# Reshaping a nanobody against an OsmC family protein

The target is an OsmC family protein from Limosilactobacillus. The site spans two helices and their adjoining loops, where hydrophobic side chains lie among histidines and acidic residues.

Target sequence: MGDSEWAIKNQAREHTFMCDTIKSDGQETGPNPVEYLTGAVNSCVTMSAGMVIKSHQLAIKNFHLTTSATTKDLGHSQSIVTKMHLQVAMDTDLSKEEQQSFVDHVLAVSTVYQTVAKAVAMTVTIAE

Starting nanobody: EVQLVESGGGLVQAGGSLRLSCVASGITFKDSIMAWYRQPPGNERDWVATITKKRTTYADSVKGRFTVSRDNAKNTLYLQMNSLEPEDTATYYCWDFKNFIWGQGTLVTVSS

This is the structural model for those sequences.
């Protein structure tokens, strides 16, 4: 823990990343654990979308995903993420129904999304 | 129940043509992204072509030789294959993005 009471340095292969708690002065050294969870979902889905777009030469540009999580306080120092919402935006000439088909496909091939979906209620909307 | 059935495969000499069909039941193609894939013997499935309402796209290896189309009234997806080469030998599959399902495939063999 070092000088920062809650700052955690993580290493994945040769990559390091900081996790911290939210601080009132905004001086935290990294995202908190729930933000890493939503970030992992966001990253997996965005990478899967990029692969599907490239491998099928779909006319989709500026794919953007925002993932938010809802936590519930269970008491006794327990809490859990109960819901995640994915808001998808893209520039495309696909119809709304085709966009939904694309998103359904992307979610189906997204490992982290499918894993988290086993425990967390997931909703997805496609922006206008 | 959703089902995709491919047909039209067979043995053809290099330079020849074939037209594959994929008939759907239990779904409507009109608003779905559809694709053709192929699986050469002993290899993994490769993407061949994609069709949306507004566009068709093709893998570089088939561009200019293959044409994907669909007939929404017949709920049928087509792949017209011209100037066939031995490297086109594979089992051909249609794919529907909306329902995430494969057909059973139809074998195309191109002899040299």
């Amino acid at each position: 823990m070092g000088d920062s009471e809650w700052a955690i340095k993580n290493q994945a292969r040769e990559h390091t990343f900081m996790c911290d708690t939210i601080k009132s002065d905004g001086q935290e050294t990294g995202p908190n654990p729930v933000e890493y969870l939503t970030g992992a979902v966001n990253s997996c889905v965005t990478m899967s979308a990029g692969m599907v777009i490239k491998s099928h030469q779909l006319a989709i540009k500026n794919f953007h995903l925002t993932t938010s999580a809802t936590t519930k306080d269970l008491g006794h120092s327990q809490s859990i993420v109960t819901k995640m919402h994915l808001q998808v935006a893209m520039d495309t000439d696909l119809s709304k129904e085709e966009q939904q088909s694309f998103v359904d496909h992307v979610l189906a091939v997204s490992t982290v999304y499918q894993t988290v979906a086993k425990a967390v209620a997931m909703t997805v909307t496609i922006a206008e | 129940e959703v089902q995709l059935v491919e047909s039209g495969g067979g043995l053809v000499q290099a330079g020849g043509s074939l037209r594959l069909s994929c008939v759907a039941s239990g779904i409507t193609f009109k608003d779905s992204i559809m694709a053709w894939y192929r699986q050469p013997p002993g290899n993994e499935r490769d993407w061949v072509a994609t069709i949306t309402k507004k566009r068709t796209t093709y893998a570089d290896s088939v561009k200019g030789r293959f044409t994907v189309s669909r007939d929404n009234a017949k709920n049928t997806l087509y792949l017209q294959m011209n100037s066939l080469e031995p490297e086109d030998t594979a089992t051909y599959y249609c794919w529907d993005f909306k329902n995430f399902i494969w057909g059973q495939g139809t074998l195309v063999t191109v002899s040299s």

Every structure and every verdict on binding here comes from computation, with no experimental measurement behind it. Residues are numbered sequentially along each chain, without an antibody scheme.

At the start, the binder's framework residues Y37 and W47 sit against target H56. CDR1 meets target E97, E98 and F102, CDR2 lies along the loops carrying target Q57 and D93, and CDR3 gathers W95, F97 and F100 around target H105. All substitutions are in the binder.

## Round 1: K54N

K54N, in CDR2, ranks far worse than the starting design. The lysine rests against target D93, and with asparagine there the model cannot place the binder reliably. A long, positive side chain probably suits this acidic loop better than a short, neutral one. The starting design remains the running best.

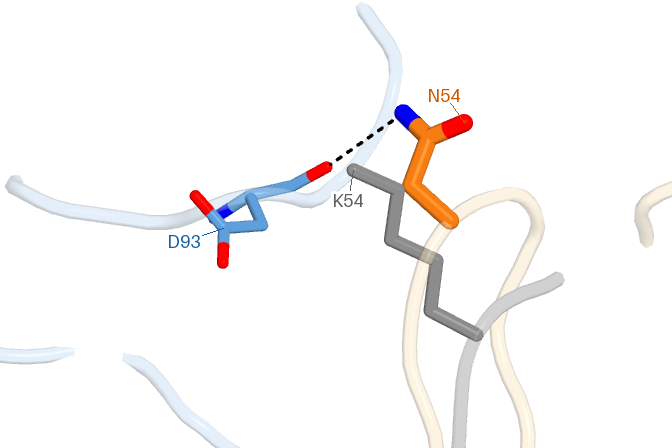
K54N beside target D93, with the old side chain in gray, the new one in orange and the target in blue. Here and below, any dashes link polar atoms that lie close in one sampled model; the discussion ignores those that don't recur across predictions.

## Round 2: K53R, T57N, F100I

With K53R and T57N in CDR2 and F100I in CDR3, predicted affinity increases. R53 keeps the backbone hydrogen bond to target E98 but gives up the lysine's packing. N57 hydrogen-bonds to the backbone of target Q57, whereas threonine reached that of H56.

I100 stays on target A108 and leaves H105, which gains a hydrogen bond from binder W95. The smaller side chain may let CDR3 settle differently, though no substitution can be credited alone. All three are carried forward.

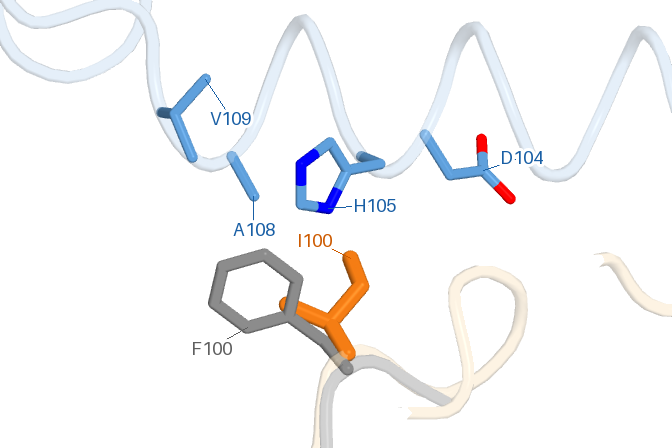
F100I with target D104, H105, A108 and V109.

## Round 3: D31G, T50N, I100N

The combination of D31G, T50N and I100N ranks worse than the running best and is dropped. Each new residue makes a hydrogen bond: G31 to the backbone of target E98, N50 to the backbone of target H56, and N100 to target H105. However, packing is lost on target A108, L94 and H56, as is the bond from binder W95. The new polar contacts apparently do not repay those losses.

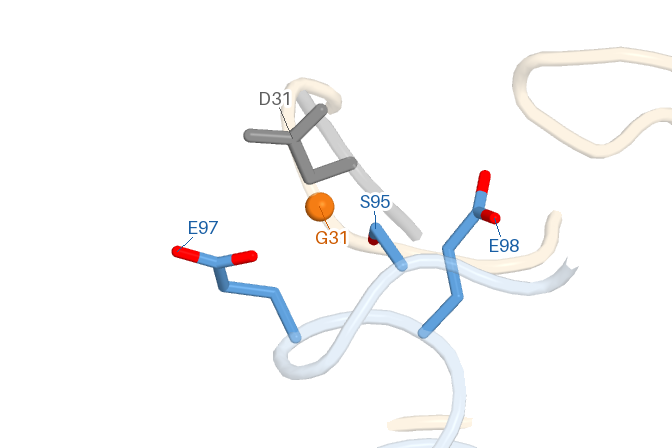
D31G with target S95, E97 and E98.

## Round 4: R53K, F97L, I100R

Predicted affinity is lower with R53K, F97L and I100R, so none is kept. Binder F97 bridges both helices, touching target V52, H56, L58, S101, F102 and H105; of these, leucine reaches only the histidines. K53 regains its packing on target E98 and R100 stretches to target V109, but binder I33, W47 and Y58 all shed contacts. That wider loosening may be the cost.

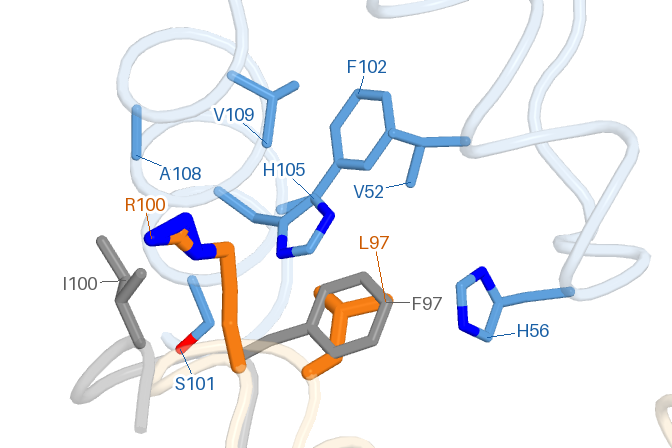
F97L and I100R among target V52, H56, F102, H105, A108 and V109.

## Round 5: D31G, S32H, W95L

D31G and S32H in CDR1, together with W95L in CDR3, have a positive predicted effect and give the new running best. Binder D31 holds a negative charge close to target E97. Glycine removes that likely repulsion and forms a main-chain hydrogen bond with the backbone of target E98.

H32 only grazes the target, and L95 gives up tryptophan's hydrogen bond and packing on target H105. Elsewhere, binder K98 gains a salt bridge to target D104. Better electrostatics is a plausible reading, but D31G also belongs to the set that ranks worse in round 3, so its companions matter.

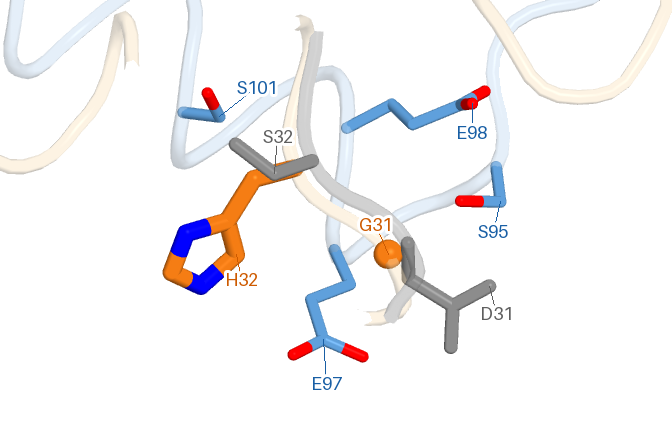
D31G and S32H with target S95, E97, E98 and S101.

## Round 6: K54R, F97G, I100V

K54R, F97G and I100V leave predicted affinity about the same, and the running best stands. R54 still lies on target D93, and V100 on target H105 and A108. Glycine loses the ring's packing on target V52, H56 and H105, while binder T50 picks up packing and a hydrogen bond at target H56. This may compensate; at least in this combination, the ring is dispensable.

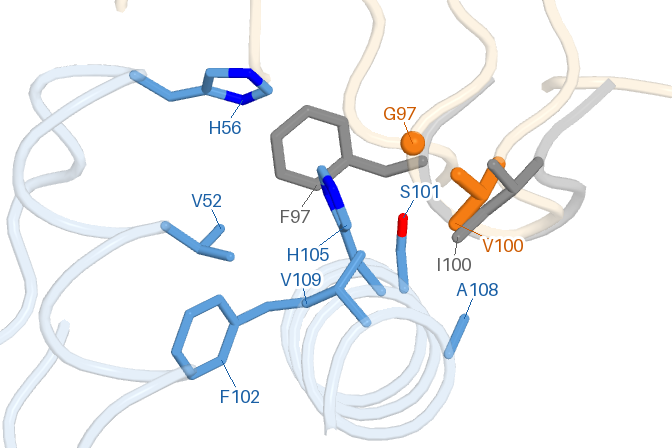
F97G and I100V with target V52, H56, S101, H105 and A108.

## Round 7: I33R, R53T, N57P

By the model, the design with I33R, R53T and N57P is far less likely to bind, and it is discarded. No dependable complex emerges, so only the old contacts offer clues. Binder I33 sits against target L58 and F102, an awkward place to bury a charge. Proline cannot supply N57's hydrogen bond to target Q57 and could distort CDR2, where R53 bonds to target E98.

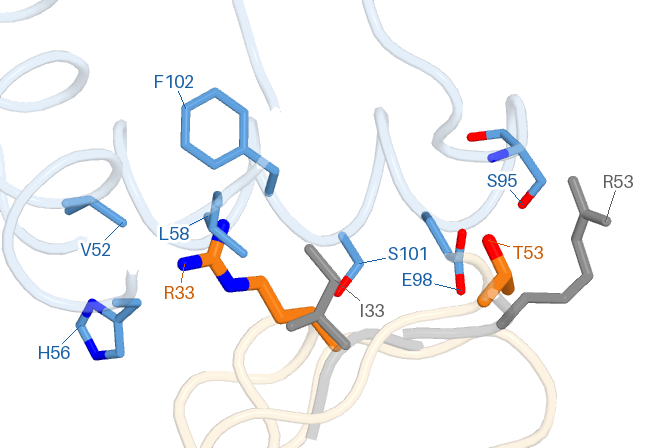
I33R and R53T, laid onto the earlier design's pose, near target L58, E98, S101 and F102.

## Round 8: K54R

On its own, K54R ranks level with the running best and is not adopted. Arginine leans on target D93 just as lysine does. Taken with round 1, this suggests that either long, basic side chain serves here.

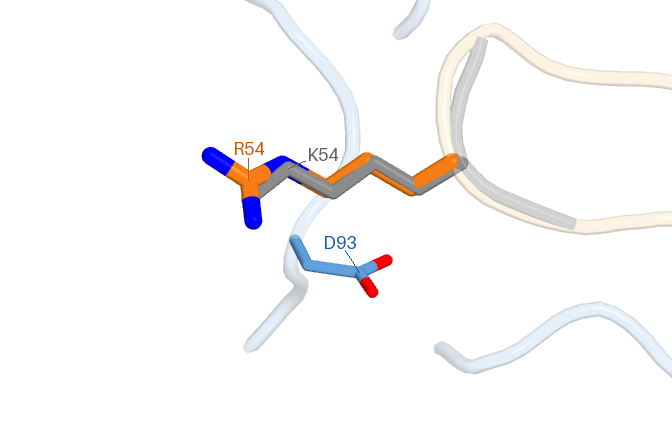
K54R next to target D93.

## Round 9: L95I

The predicted effect of L95I is neutral, so leucine stays. Leucine only brushes target H105, and isoleucine has no lasting target contact, although binder H32 and F97 gain packing on target S101. Direct contact from this position seems to add little.

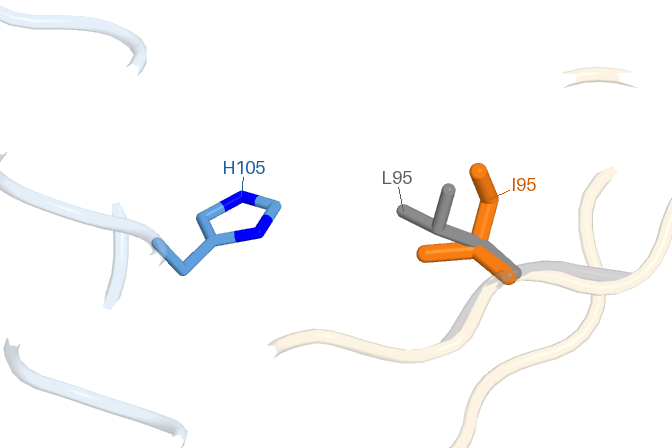
L95I with target H105.

## Round 10: G31N, Y58H, L95R

Predicted affinity decreases with G31N, Y58H and L95R, which are left behind. N31 exchanges glycine's backbone bond to target E98 for a hydrogen bond and packing on E97. H58 loses the backbone hydrogen bond to target Q57, R95 hardly reaches target H105, and binder K98 no longer packs against target D104. The lost backbone bonds may matter, but the effects cannot be separated.

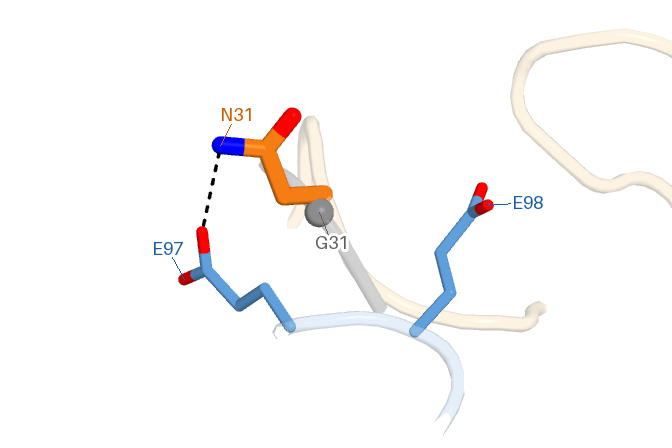
G31N beside target E97 and E98.

## Round 11: T52D, Y58H, K98Y

Together, T52D, Y58H and K98Y rank far worse and are rejected. D52 keeps threonine's contact with target L94 but brings a carboxylate close to target E98. Y98 lies on target Q100 and S101 and forfeits the salt bridge to D104, while H58 again loses the bond to target Q57.

Both charge changes make the binder more negative against an acidic surface, a likely source of the drop. New salt bridges from binder R53 and K54 do not rescue it.

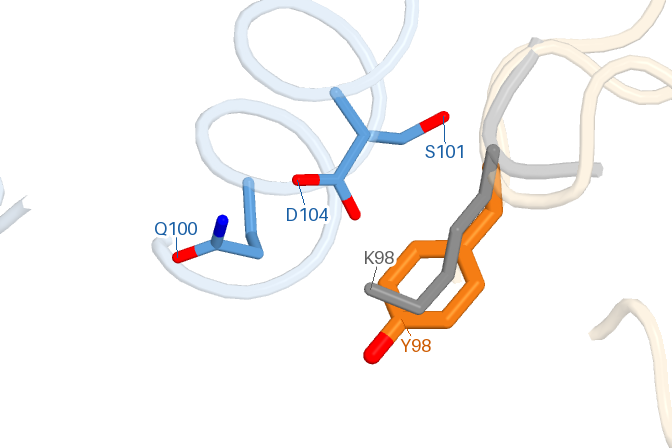
K98Y with target Q100, S101 and D104.

## Round 12: N57Q, F97Q, K98N

N57Q, F97Q and K98N have a strongly negative predicted effect, and the running best is unchanged. The model finds no convincing placement for this binder. The replaced residues supply a hydrogen bond to target Q57, packing between the helices and the salt bridge to target D104. Disturbing all of these at once is probably too much.

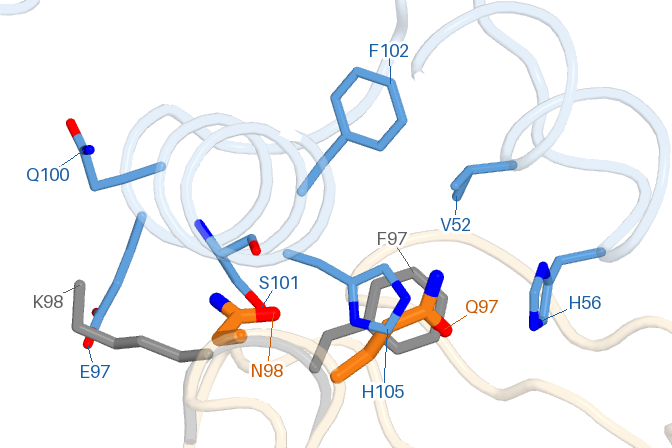
F97Q and K98N, superposed on the earlier design's pose, near target V52, H56, S101 and H105.

## Round 13: I33L, N57H, I100L

With I33L, N57H and I100L, the design ranks worse and is set aside. H57 and L100 reproduce their predecessors' contacts. L33 stays on target E98 and F102 but loses target L58 and the backbone hydrogen bond to S101, and binder F97 comes away from target V52. Isoleucine's branching may fit this hydrophobic patch better.

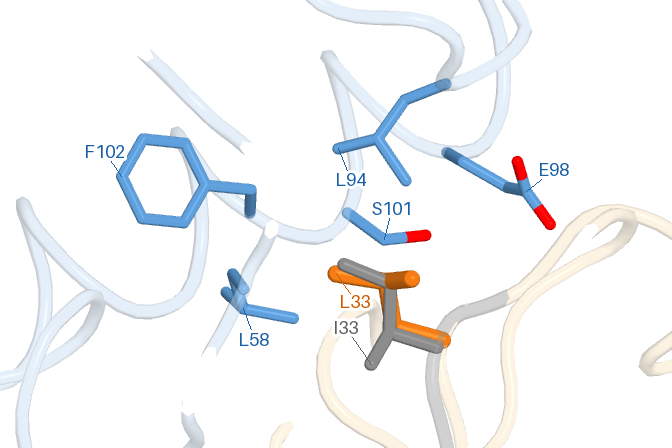
I33L among target L58, L94, E98, S101 and F102.

## Round 14: G31N, K54L, L95H

G31N, K54L and L95H make binding less likely, by the model, and are not kept. N31 again trades the backbone bond with target E98 for contact with E97. L54 still touches target D93 but offers no complementary charge. H95 gains a hydrogen bond to target H105, while binder I33 and F97 lose their backbone bonds to target S101 and H105, which looks like a poor exchange.

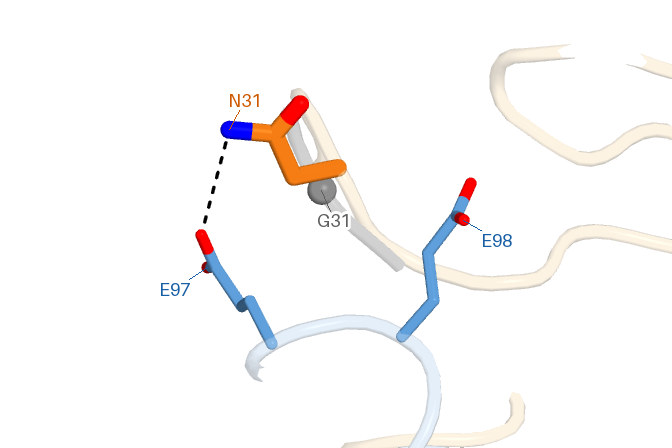
G31N with target E97 and E98.

## Round 15: K30I, I33L, I100A

Predicted affinity is lower for K30I, I33L and I100A, so the running best holds. Binder position 30 has little contact with the target as either residue. This time L33 preserves isoleucine's contacts, yet binder F97 again loses target V52, so leucine may act indirectly. Alanine is also too short to cover target H105 and A108, another possible cost.

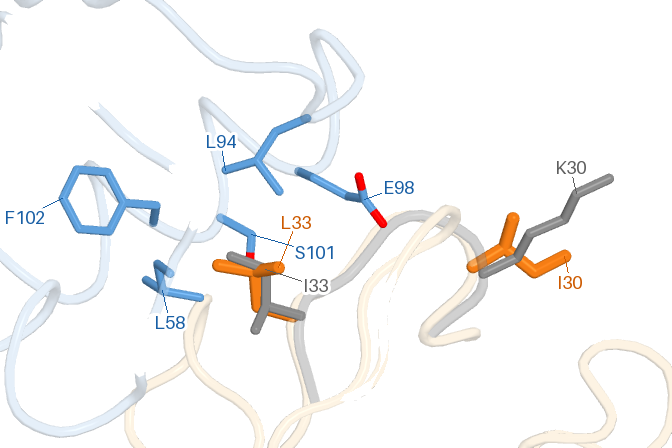
I33L and K30I with target L58, L94, E98, S101 and F102.

## Round 16: N99V

N99V, in CDR3, ranks better and is carried forward. Neither asparagine nor valine makes a persistent contact with the target. Binder H32 and F97 gain packing on target S101, while binder N57 loses its hydrogen bond to target Q57. The same packing appears without benefit in round 9, so the contacts do not explain the gain. Valine may influence the loop's shape.

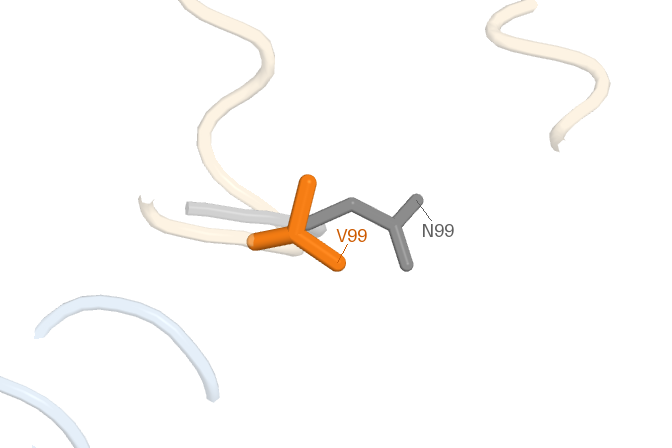
N99V, with no target residue near enough to draw.

## Round 17: T52S, L95R, K98V

The predicted effect of T52S, L95R and K98V is negative, and all three are dropped. Lacking threonine's methyl group, S52 only skims target L94. R95 now lies against target H105, but V98 keeps only target S101 and loses the salt bridge to D104. As in rounds 11 and 12, losing the lysine accompanies a decline, though always alongside other substitutions.

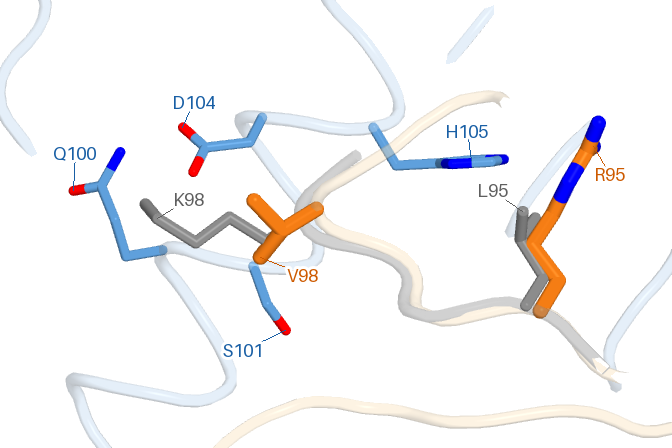
K98V and L95R with target Q100, S101, D104 and H105.

## Round 18: Y58F

Y58F leaves predicted affinity essentially unchanged, and tyrosine stays. The hydrogen bond to target Q57 comes from the binder's backbone and survives removal of the hydroxyl. Both histidine-containing variants lose it, so a six-membered ring may help position the main chain.

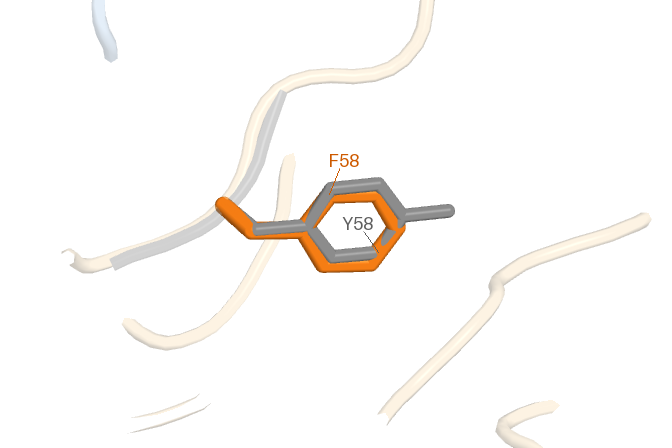
Y58F, with no target residue within drawing distance.

## Round 19: L95T

Predicted affinity decreases with L95T, and leucine is retained. Threonine makes no stable target contact. Binder H32 leaves target S101 and binder F97 leaves target L58, although binder R70 gains a salt bridge to target E98. Since isoleucine is tolerated without touching the target, hydrophobic bulk here may support neighbouring binder residues.

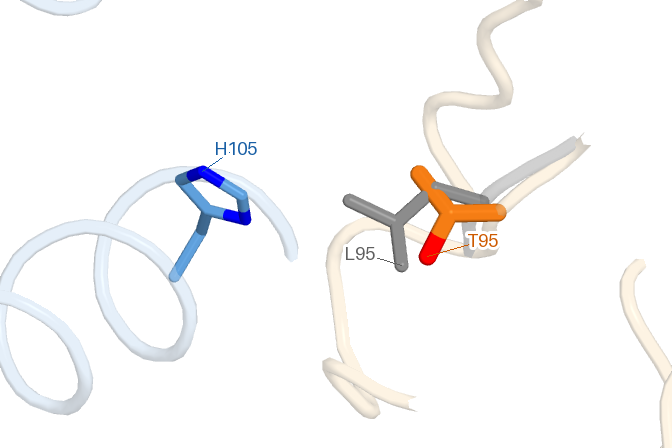
L95T with target H105.

## What the target asks of a binder

The best design comes from round 16 and carries D31G, S32H, K53R, T57N, W95L, N99V and F100I. It ranks far better than the start, and its interface is predicted with confidence.

Final sequence: EVQLVESGGGLVQAGGSLRLSCVASGITFKGHIMAWYRQPPGNERDWVATITRKRTNYADSVKGRFTVSRDNAKNTLYLQMNSLEPEDTATYYCLDFKVIIWGQGTLVTVSS

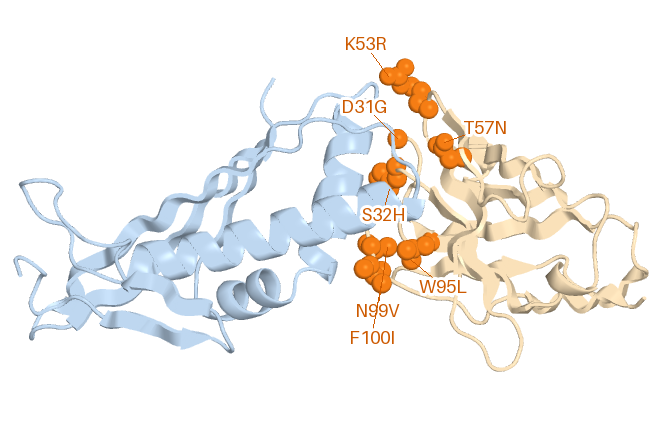
The final complex, with the target in pale blue, the binder in pale orange and side chains that differ from the start as orange spheres.

The predictions favor a hydrophobic centre. Binder I33 covers target L58, L94 and F102, binder Y37 and W47 flank target H56, and binder I100 rests on target H105 and A108. Binder F97 spans the helices, though one combination tolerates glycine there. Just off the interface, the model prefers leucine or isoleucine to threonine at binder position 95, and valine to asparagine at 99.

Around that centre, the predictions favor basic side chains facing the target's acids: binder K98 at target D104, and binder R55 with lysine or arginine at 54 near target D93. Backbone hydrogen bonds from binder G31, I33, R53, Y58 and F97 complete the interface.

The clearest thing to avoid is asparagine at binder position 54. Combined substitutions also argue, less directly, against acidic residues near target E97 and E98, against replacing binder I33 or K98, and against giving up packing or backbone bonds for new side-chain hydrogen bonds.